Student: The target is the sulfur transfer complex subunit TusD from Candidatus Lokiarchaeota: MKIGFAVMTEFLKYQQIYSLLKLIEAAKAKNHQITGIFFFGTGVLNIKKGAHLGKSTKNIPLELENLHDIPKYACQTWADNYAIFPEDTIQGLEITGLGELSNITKESDKMIFFGAHA

The starting binder is a nanobody, numbered sequentially along its chain: QVQLQESGGGLVQAGGSLTLSCAVSGLTLIDAAVGWFRQAPGKEREFVAAILWNFGIPYYTDSVKGRFTISRDNAKNTVFLQMNSLKPEDTAVYYCAAVRTDGYYEIGDEDDYNYWGQGTQVTVSS

Co-folded model of the target and the binder:
Amino acid sequence: MKIGFAVMTEFLKYQQIYSLLKLIEAAKAKNHQITGIFFFGTGVLNIKKGAHLGKSTKNIPLELENLHDIPKYACQTWADNYAIFPEDTIQGLEITGLGELSNITKESDKMIFFGAHA
Amino acid sequence: QVQLQESGGGLVQAGGSLTLSCAVSGLTLIDAAVGWFRQAPGKEREFVAAILWNFGIPYYTDSVKGRFTISRDNAKNTVFLQMNSLKPEDTAVYYCAAVRTDGYYEIGDEDDYNYWGQGTQVTVSS
Repeated sequence: MKIGFAVMTEFLKYQQIYSLLKLIEAAKAKNHQITGIFFFGTGVLNIKKGAHLGKSTKNIPLELENLHDIPKYACQTWADNYAIFPEDTIQGLEITGLGELSNITKESDKMIFFGAHA
Repeated sequence: QVQLQESGGGLVQAGGSLTLSCAVSGLTLIDAAVGWFRQAPGKEREFVAAILWNFGIPYYTDSVKGRFTISRDNAKNTVFLQMNSLKPEDTAVYYCAAVRTDGYYEIGDEDDYNYWGQGTQVTVSS
């Protein structure tokens, strides 16, 4: 099946982002296609290269970068809000609009959301 | 207490239109998804539509795309489902449901929704 991800949670809530990585691993192990990962809200903080909580946690931006075969997108508006420019992002990430989230949704059989608490 | 109260169900002729409403109380909706599931007689409950409250982004099952529109009214904490071009196969009990969680959820998976209304009957006659 085809699975898309929408991420509004940042790596300071490490357990949720770790769960994202584990779900991607499990989906690949079951031969599911991952159509894309779309970051918006505070989720755009996950794709800023060089950001890291500390040695006891995974380097989330690097782990996402290593998913070379999965398209990754971030919302332009939220990237701008956090002063994240194309040169600040992990490789393979496209800064774009909500139209790409719509495209991922159309292509996917299932959409999985990671929300943020306000 | 969290409450979801549906209204607007009824009997309508095929090709007609109907608007369902879901008033939500006792739940802060800013990071919630609110949507609709339906259950026809003798069938499993199925996803219809949902909206990401904070972003206004709608999601639809394939069979209703282009015919149904989900929307919200922030001031009233109310979600609407505008159903156009209704068919007899749309006959079902429609349930409002919401998910608000620290984890992750699948928008179309009823097991991930933590809050449910009582349901409202929609009957489409041919």

Where do they meet?

Tutor: The site centres on a target strand, Lys110 to Phe114, with neighbouring loops and helical residues including Gln16, Leu23 and Thr105. The binder's CDR3 lies along that strand, while CDR2 covers the target's Phe40, Leu98 and Thr105. Every structure and outcome here is computed, with no binding measured. Each design is compared with the template, the best so far.

Student: If Glu106Trp in CDR3 were the only difference from the starting template, would binding remain the same?

Tutor: No, it is predicted to decrease. Glu106 rests against the target's Lys110. The tryptophan design has no reliable placement on the target, so contacts cannot explain the loss. The template stays.

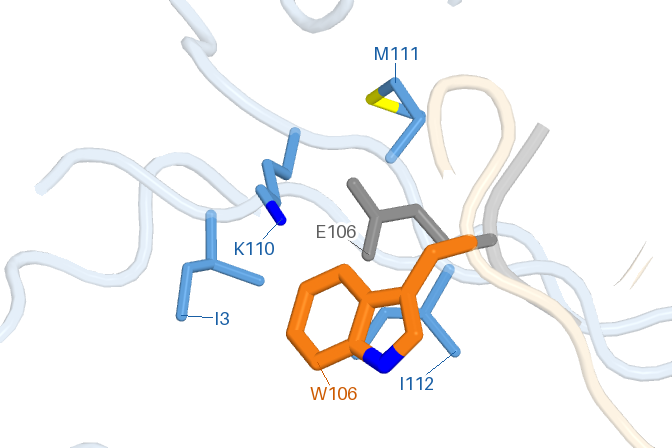
Glu106Trp near the target's Ile3, Lys110, Met111 and Ile112, with the old side chain gray, the new one orange and target residues blue. Dashes in these pictures mark polar contacts in a single prediction; a bond that most other predictions lack is treated as absent in the text.

Student: Do Tyr59His in CDR2 and Tyr104Ile in CDR3 together leave affinity intact?

Tutor: Predicted affinity actually increases, and both enter the template. Tyr59 lay against the target's Thr105 and Phe113; histidine hydrogen-bonds to the Thr105 backbone and touches Met111. Ile104 keeps the target's Phe114 but gives up Ser19, Leu23 and Ile112. The new bond may help, but this design cannot apportion credit.

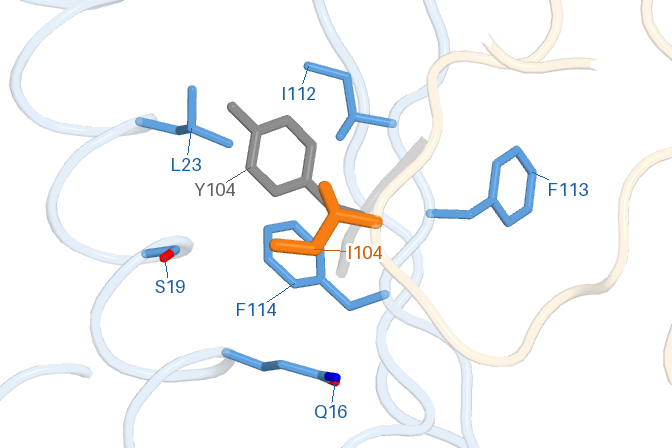
Tyr104Ile beside the target's Gln16, Ser19, Leu23, Ile112 and Phe114.

Student: How is the thermodynamic favourability of binding affected by Tyr105Phe in CDR3?

Tutor: It is predicted to go up, so the substitution is kept. Either ring leans on the target's Phe113, with the same backbone-to-backbone hydrogen bond. The contacts offer no explanation, though removing the hydroxyl might suit a hydrophobic neighbour.

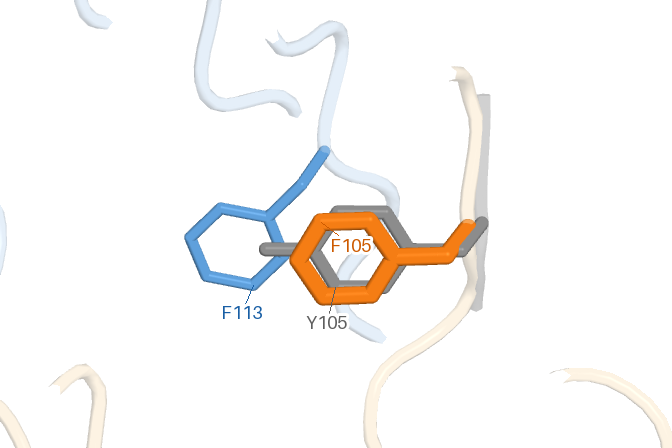
Tyr105Phe beside the target's Phe113.

Student: What does Glu106Trp do to the strength of the complex on this template?

Tutor: It weakens the modelled complex and is dropped. Glutamate touches the target's Lys110 and Ile112, whereas tryptophan reaches only Lys110. Here the larger ring apparently finds no extra surface.

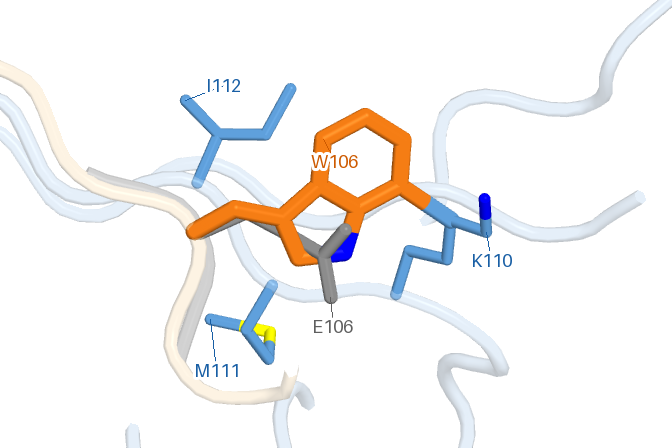
Glu106Trp with the target's Lys110, Met111 and Ile112.

Student: Explain what Gly108Asn in CDR3 does to binding.

Tutor: It enhances predicted binding and joins the template. Glycine had no consistent contact. Asparagine hydrogen-bonds to the target's backbone at Asp109 and Met111 and rests against Lys110. The binder's His59 also gains a bond to the Asp109 backbone, and its Ile107 meets Met111. The short amide probably anchors this end of CDR3.

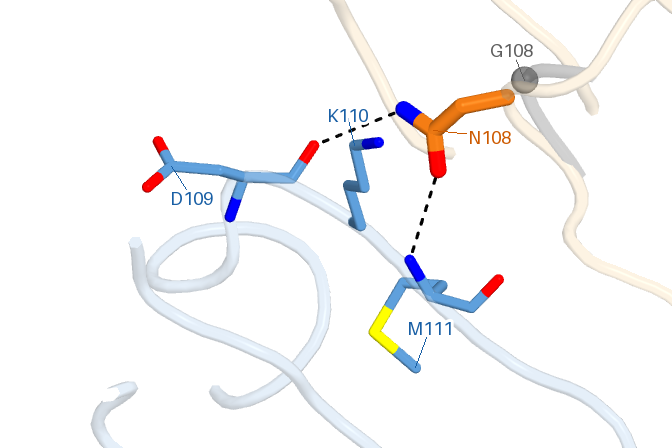
Gly108Asn beside the target's Asp109, Lys110 and Met111.

Student: Would the Ile104Val design be preferred over the template?

Tutor: No, the template is expected to bind better and stays. Ile104 now touches the target's Gln16 as well as Phe114. Valine, one carbon smaller, keeps only Phe114, suggesting it is too short to span both.

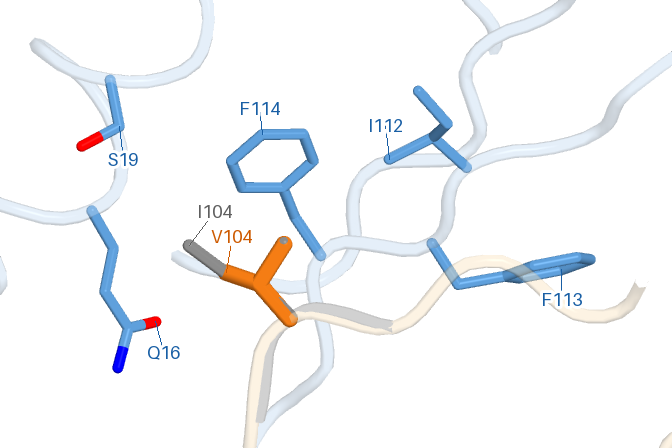
Ile104Val among the target's Gln16, Ile112 and Phe114.

Student: If Glu106Trp were the only difference from the current template, would binding remain the same?

Tutor: No, it is predicted to increase, and tryptophan is carried forward. Glutamate touched the target's Lys110 and Ile112 and formed a salt bridge with the lysine. Tryptophan gives up that bridge but keeps both neighbours and adds the hydrophobic Ile3, Leu23 and Met111. The binder's Thr101 also gains a backbone bond with the target's Ala116.

Student: Why does the same substitution behave differently?

Tutor: Only Asn108 has changed since the previous attempt. Its hydrogen bonds plausibly hold the loop where the ring can reach that hydrophobic patch.

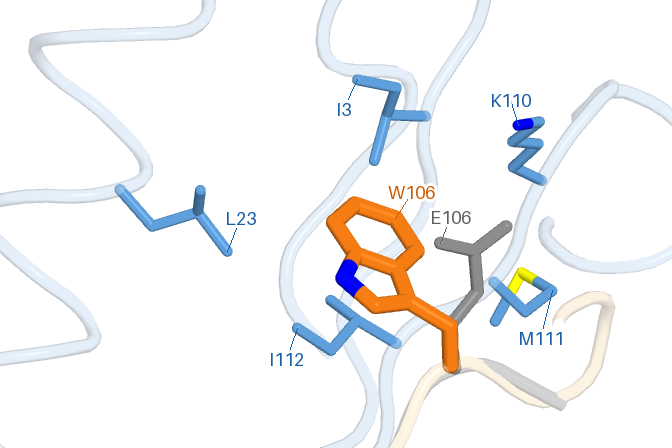
Glu106Trp among the target's Ile3, Leu23, Lys110, Met111 and Ile112.

Student: Does His59Tyr leave affinity intact?

Tutor: No, predicted affinity drops sharply, so histidine stays. Tyrosine touches the target's Thr105, Met111 and Phe113, but lacks histidine's hydrogen bonds to the Thr105 and Asp109 backbone. Extra ring contact seems a poor substitute for them.

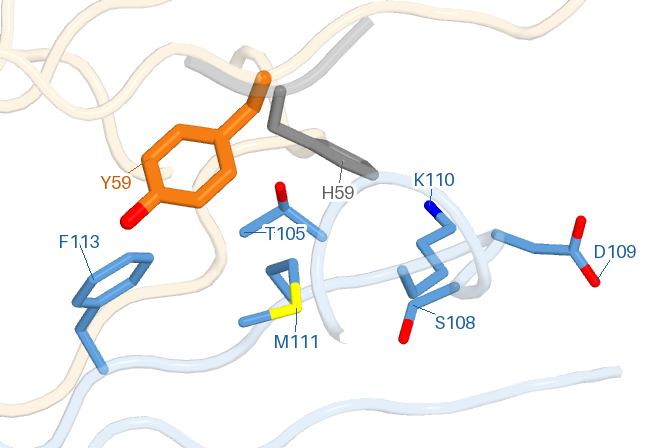
His59Tyr near the target's Thr105, Asp109, Met111 and Phe113.

Student: How is the favourability of binding affected by Ile57Ser in CDR2 together with Asn108Gln?

Tutor: It goes down steeply in the prediction, and neither is kept. Ile57 lay against the target's Leu101 and Ser102, while serine only grazes Leu101. The longer Gln108 keeps the bond to the Met111 backbone but loses the one to Asp109. The binder's Pro58 and His59 also lose hydrogen bonds to the target's backbone. Either substitution could be responsible, or both.

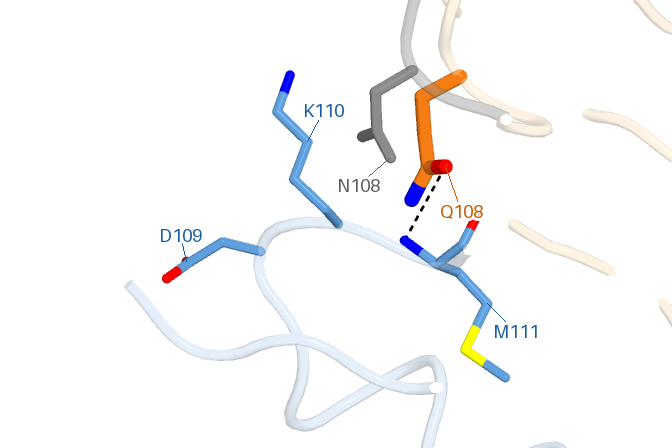
Asn108Gln beside the target's Asp109, Lys110 and Met111.

Student: What does Ile104Leu do to the strength of the complex?

Tutor: It is predicted to weaken it, so isoleucine remains. Leucine retains the target's Ile112 and Phe114 but loses Gln16, and the binder's Thr101 loses its backbone bond with Ala116. These side chains are isomers, so the position of the branch probably matters.

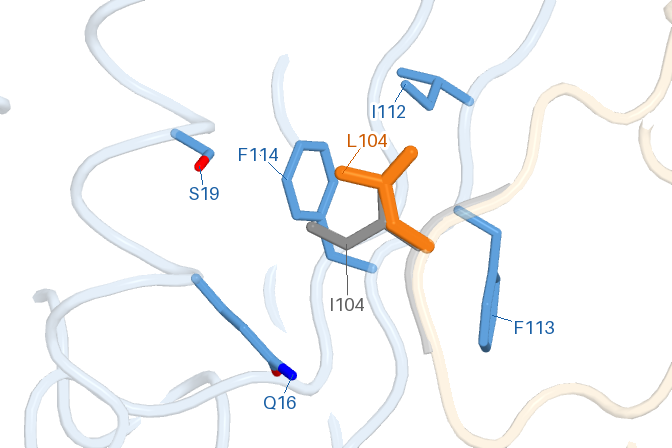
Ile104Leu among the target's Gln16, Ile112 and Phe114.

Student: Explain what Asn108Leu does to binding.

Tutor: It severely impairs predicted binding and is discarded. No dependable bound arrangement emerges, so the new contacts are unknown. Leucine resembles asparagine in size, but its side chain cannot hydrogen-bond to the target's Asp109 and Met111 backbone, which is a likely cause.

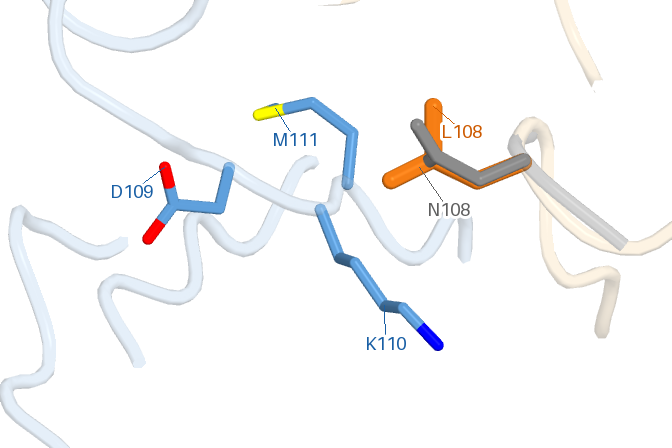
Asn108Leu laid onto the earlier design's pose, beside the target's Asp109, Lys110 and Met111.

Student: Would the His59Asp design be preferred over the template?

Tutor: No, the template is predicted to bind better and stays. Aspartate touches the target's Thr105 but loses histidine's hydrogen bonds and its Met111 contact. The binder's Asn108 also loses its bond to Asp109. A carboxylate cannot donate hydrogen bonds to backbone carbonyls, and the target's Asp109 may repel it.

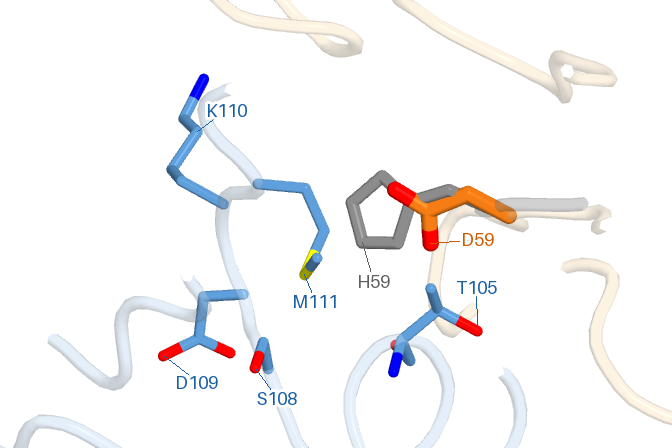
His59Asp near the target's Thr105, Asp109 and Met111.

Student: If Asn108Val were the only difference from the template, would binding remain the same?

Tutor: No, it is predicted to decrease greatly, so asparagine stays. Valine still touches the target's Lys110, but the bonds to the Asp109 and Met111 backbone vanish, and the binder's Trp106 loses Leu23. That fits the idea that asparagine positions the tryptophan.

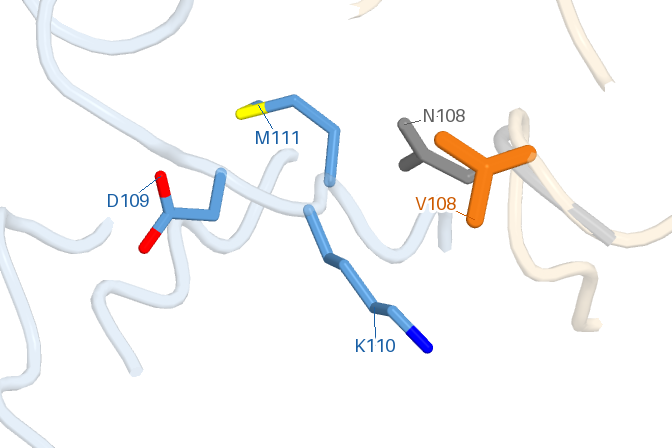
Asn108Val beside the target's Asp109, Lys110 and Met111.

Student: Does Ile104Phe leave affinity intact?

Tutor: No, computed affinity drops, and the template is unchanged. Phenylalanine keeps the target's Phe114 but loses Gln16 and Ile112. Like valine and leucine, it is hydrophobic yet misses Gln16, so fit appears to matter more than bulk.

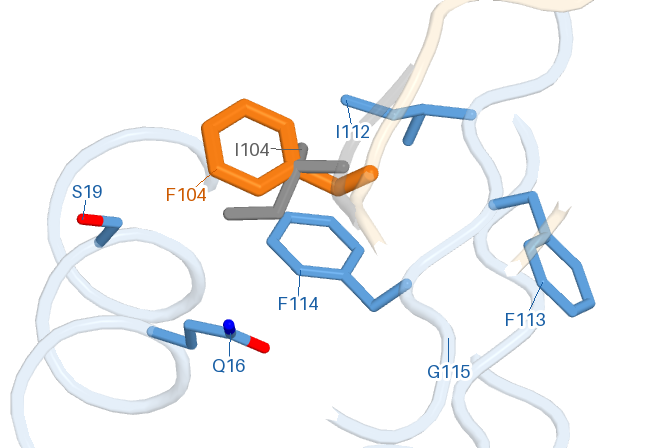
Ile104Phe among the target's Gln16, Ile112 and Phe114.

Student: How is the favourability of binding affected by His59Tyr together with Trp106Glu?

Tutor: It is predicted to fall a long way, and neither is adopted. Tyrosine again lacks the bonds to the target's Thr105 and Asp109 backbone. Glutamate regains the Lys110 salt bridge but gives up Ile3, Leu23, Met111 and Ile112. His59Tyr alone already carries a large predicted cost, so this design does not reveal glutamate's share.

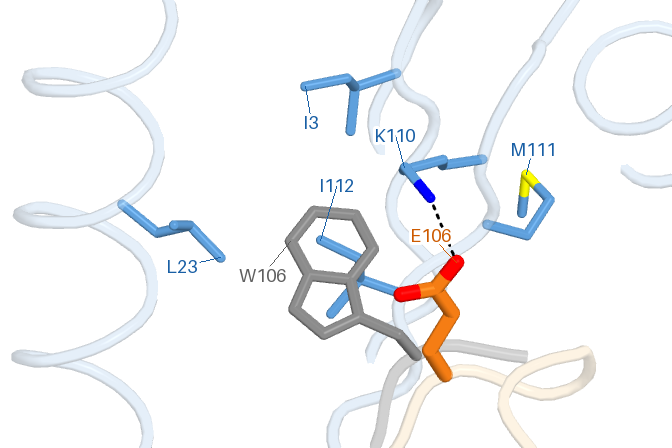
Trp106Glu among the target's Ile3, Leu23, Lys110, Met111 and Ile112.

Student: Which design is best overall?

Tutor: The one carrying Tyr59His, Tyr104Ile, Tyr105Phe, Glu106Trp and Gly108Asn. It has a confidently modelled interface and is predicted to bind far better than the start: QVQLQESGGGLVQAGGSLTLSCAVSGLTLIDAAVGWFRQAPGKEREFVAAILWNFGIPHYTDSVKGRFTISRDNAKNTVFLQMNSLKPEDTAVYYCAAVRTDGIFWINDEDDYNYWGQGTQVTVSS

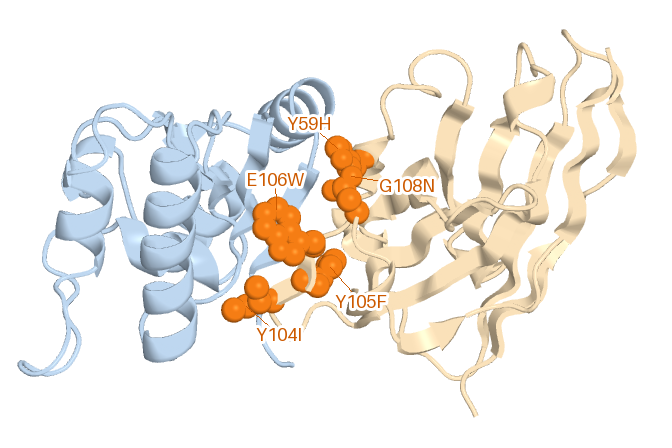
The whole final complex, with the target pale blue, the binder pale orange and side chains that differ from the start as orange spheres.

Student: What does this target want from a binder?

Tutor: The predictions favor a CDR3 that pairs backbone to backbone with the target's Met111, Phe113, Gly115 and Ala116, supported by compact hydrogen-bond donors. These are the binder's Asn108, reaching the Asp109 and Met111 backbone, and its His59, reaching that of Thr105 and Asp109.

Hydrophobic side chains cover the surface alongside: isoleucine at 104 against the target's Gln16, Ile112 and Phe114, phenylalanine at 105 against Phe113, and tryptophan at 106 against Ile3, Leu23 and Ile112. In CDR2, Phe55 and Ile57 cover the target's Phe40, Leu98 and Leu101, though neither is varied alone.

The predictions argue against tyrosine or aspartate at 59, valine, leucine or phenylalanine at 104, leucine or valine at 108, and Ser57 combined with Gln108. They favor tryptophan at 106 only once Asn108 is in place.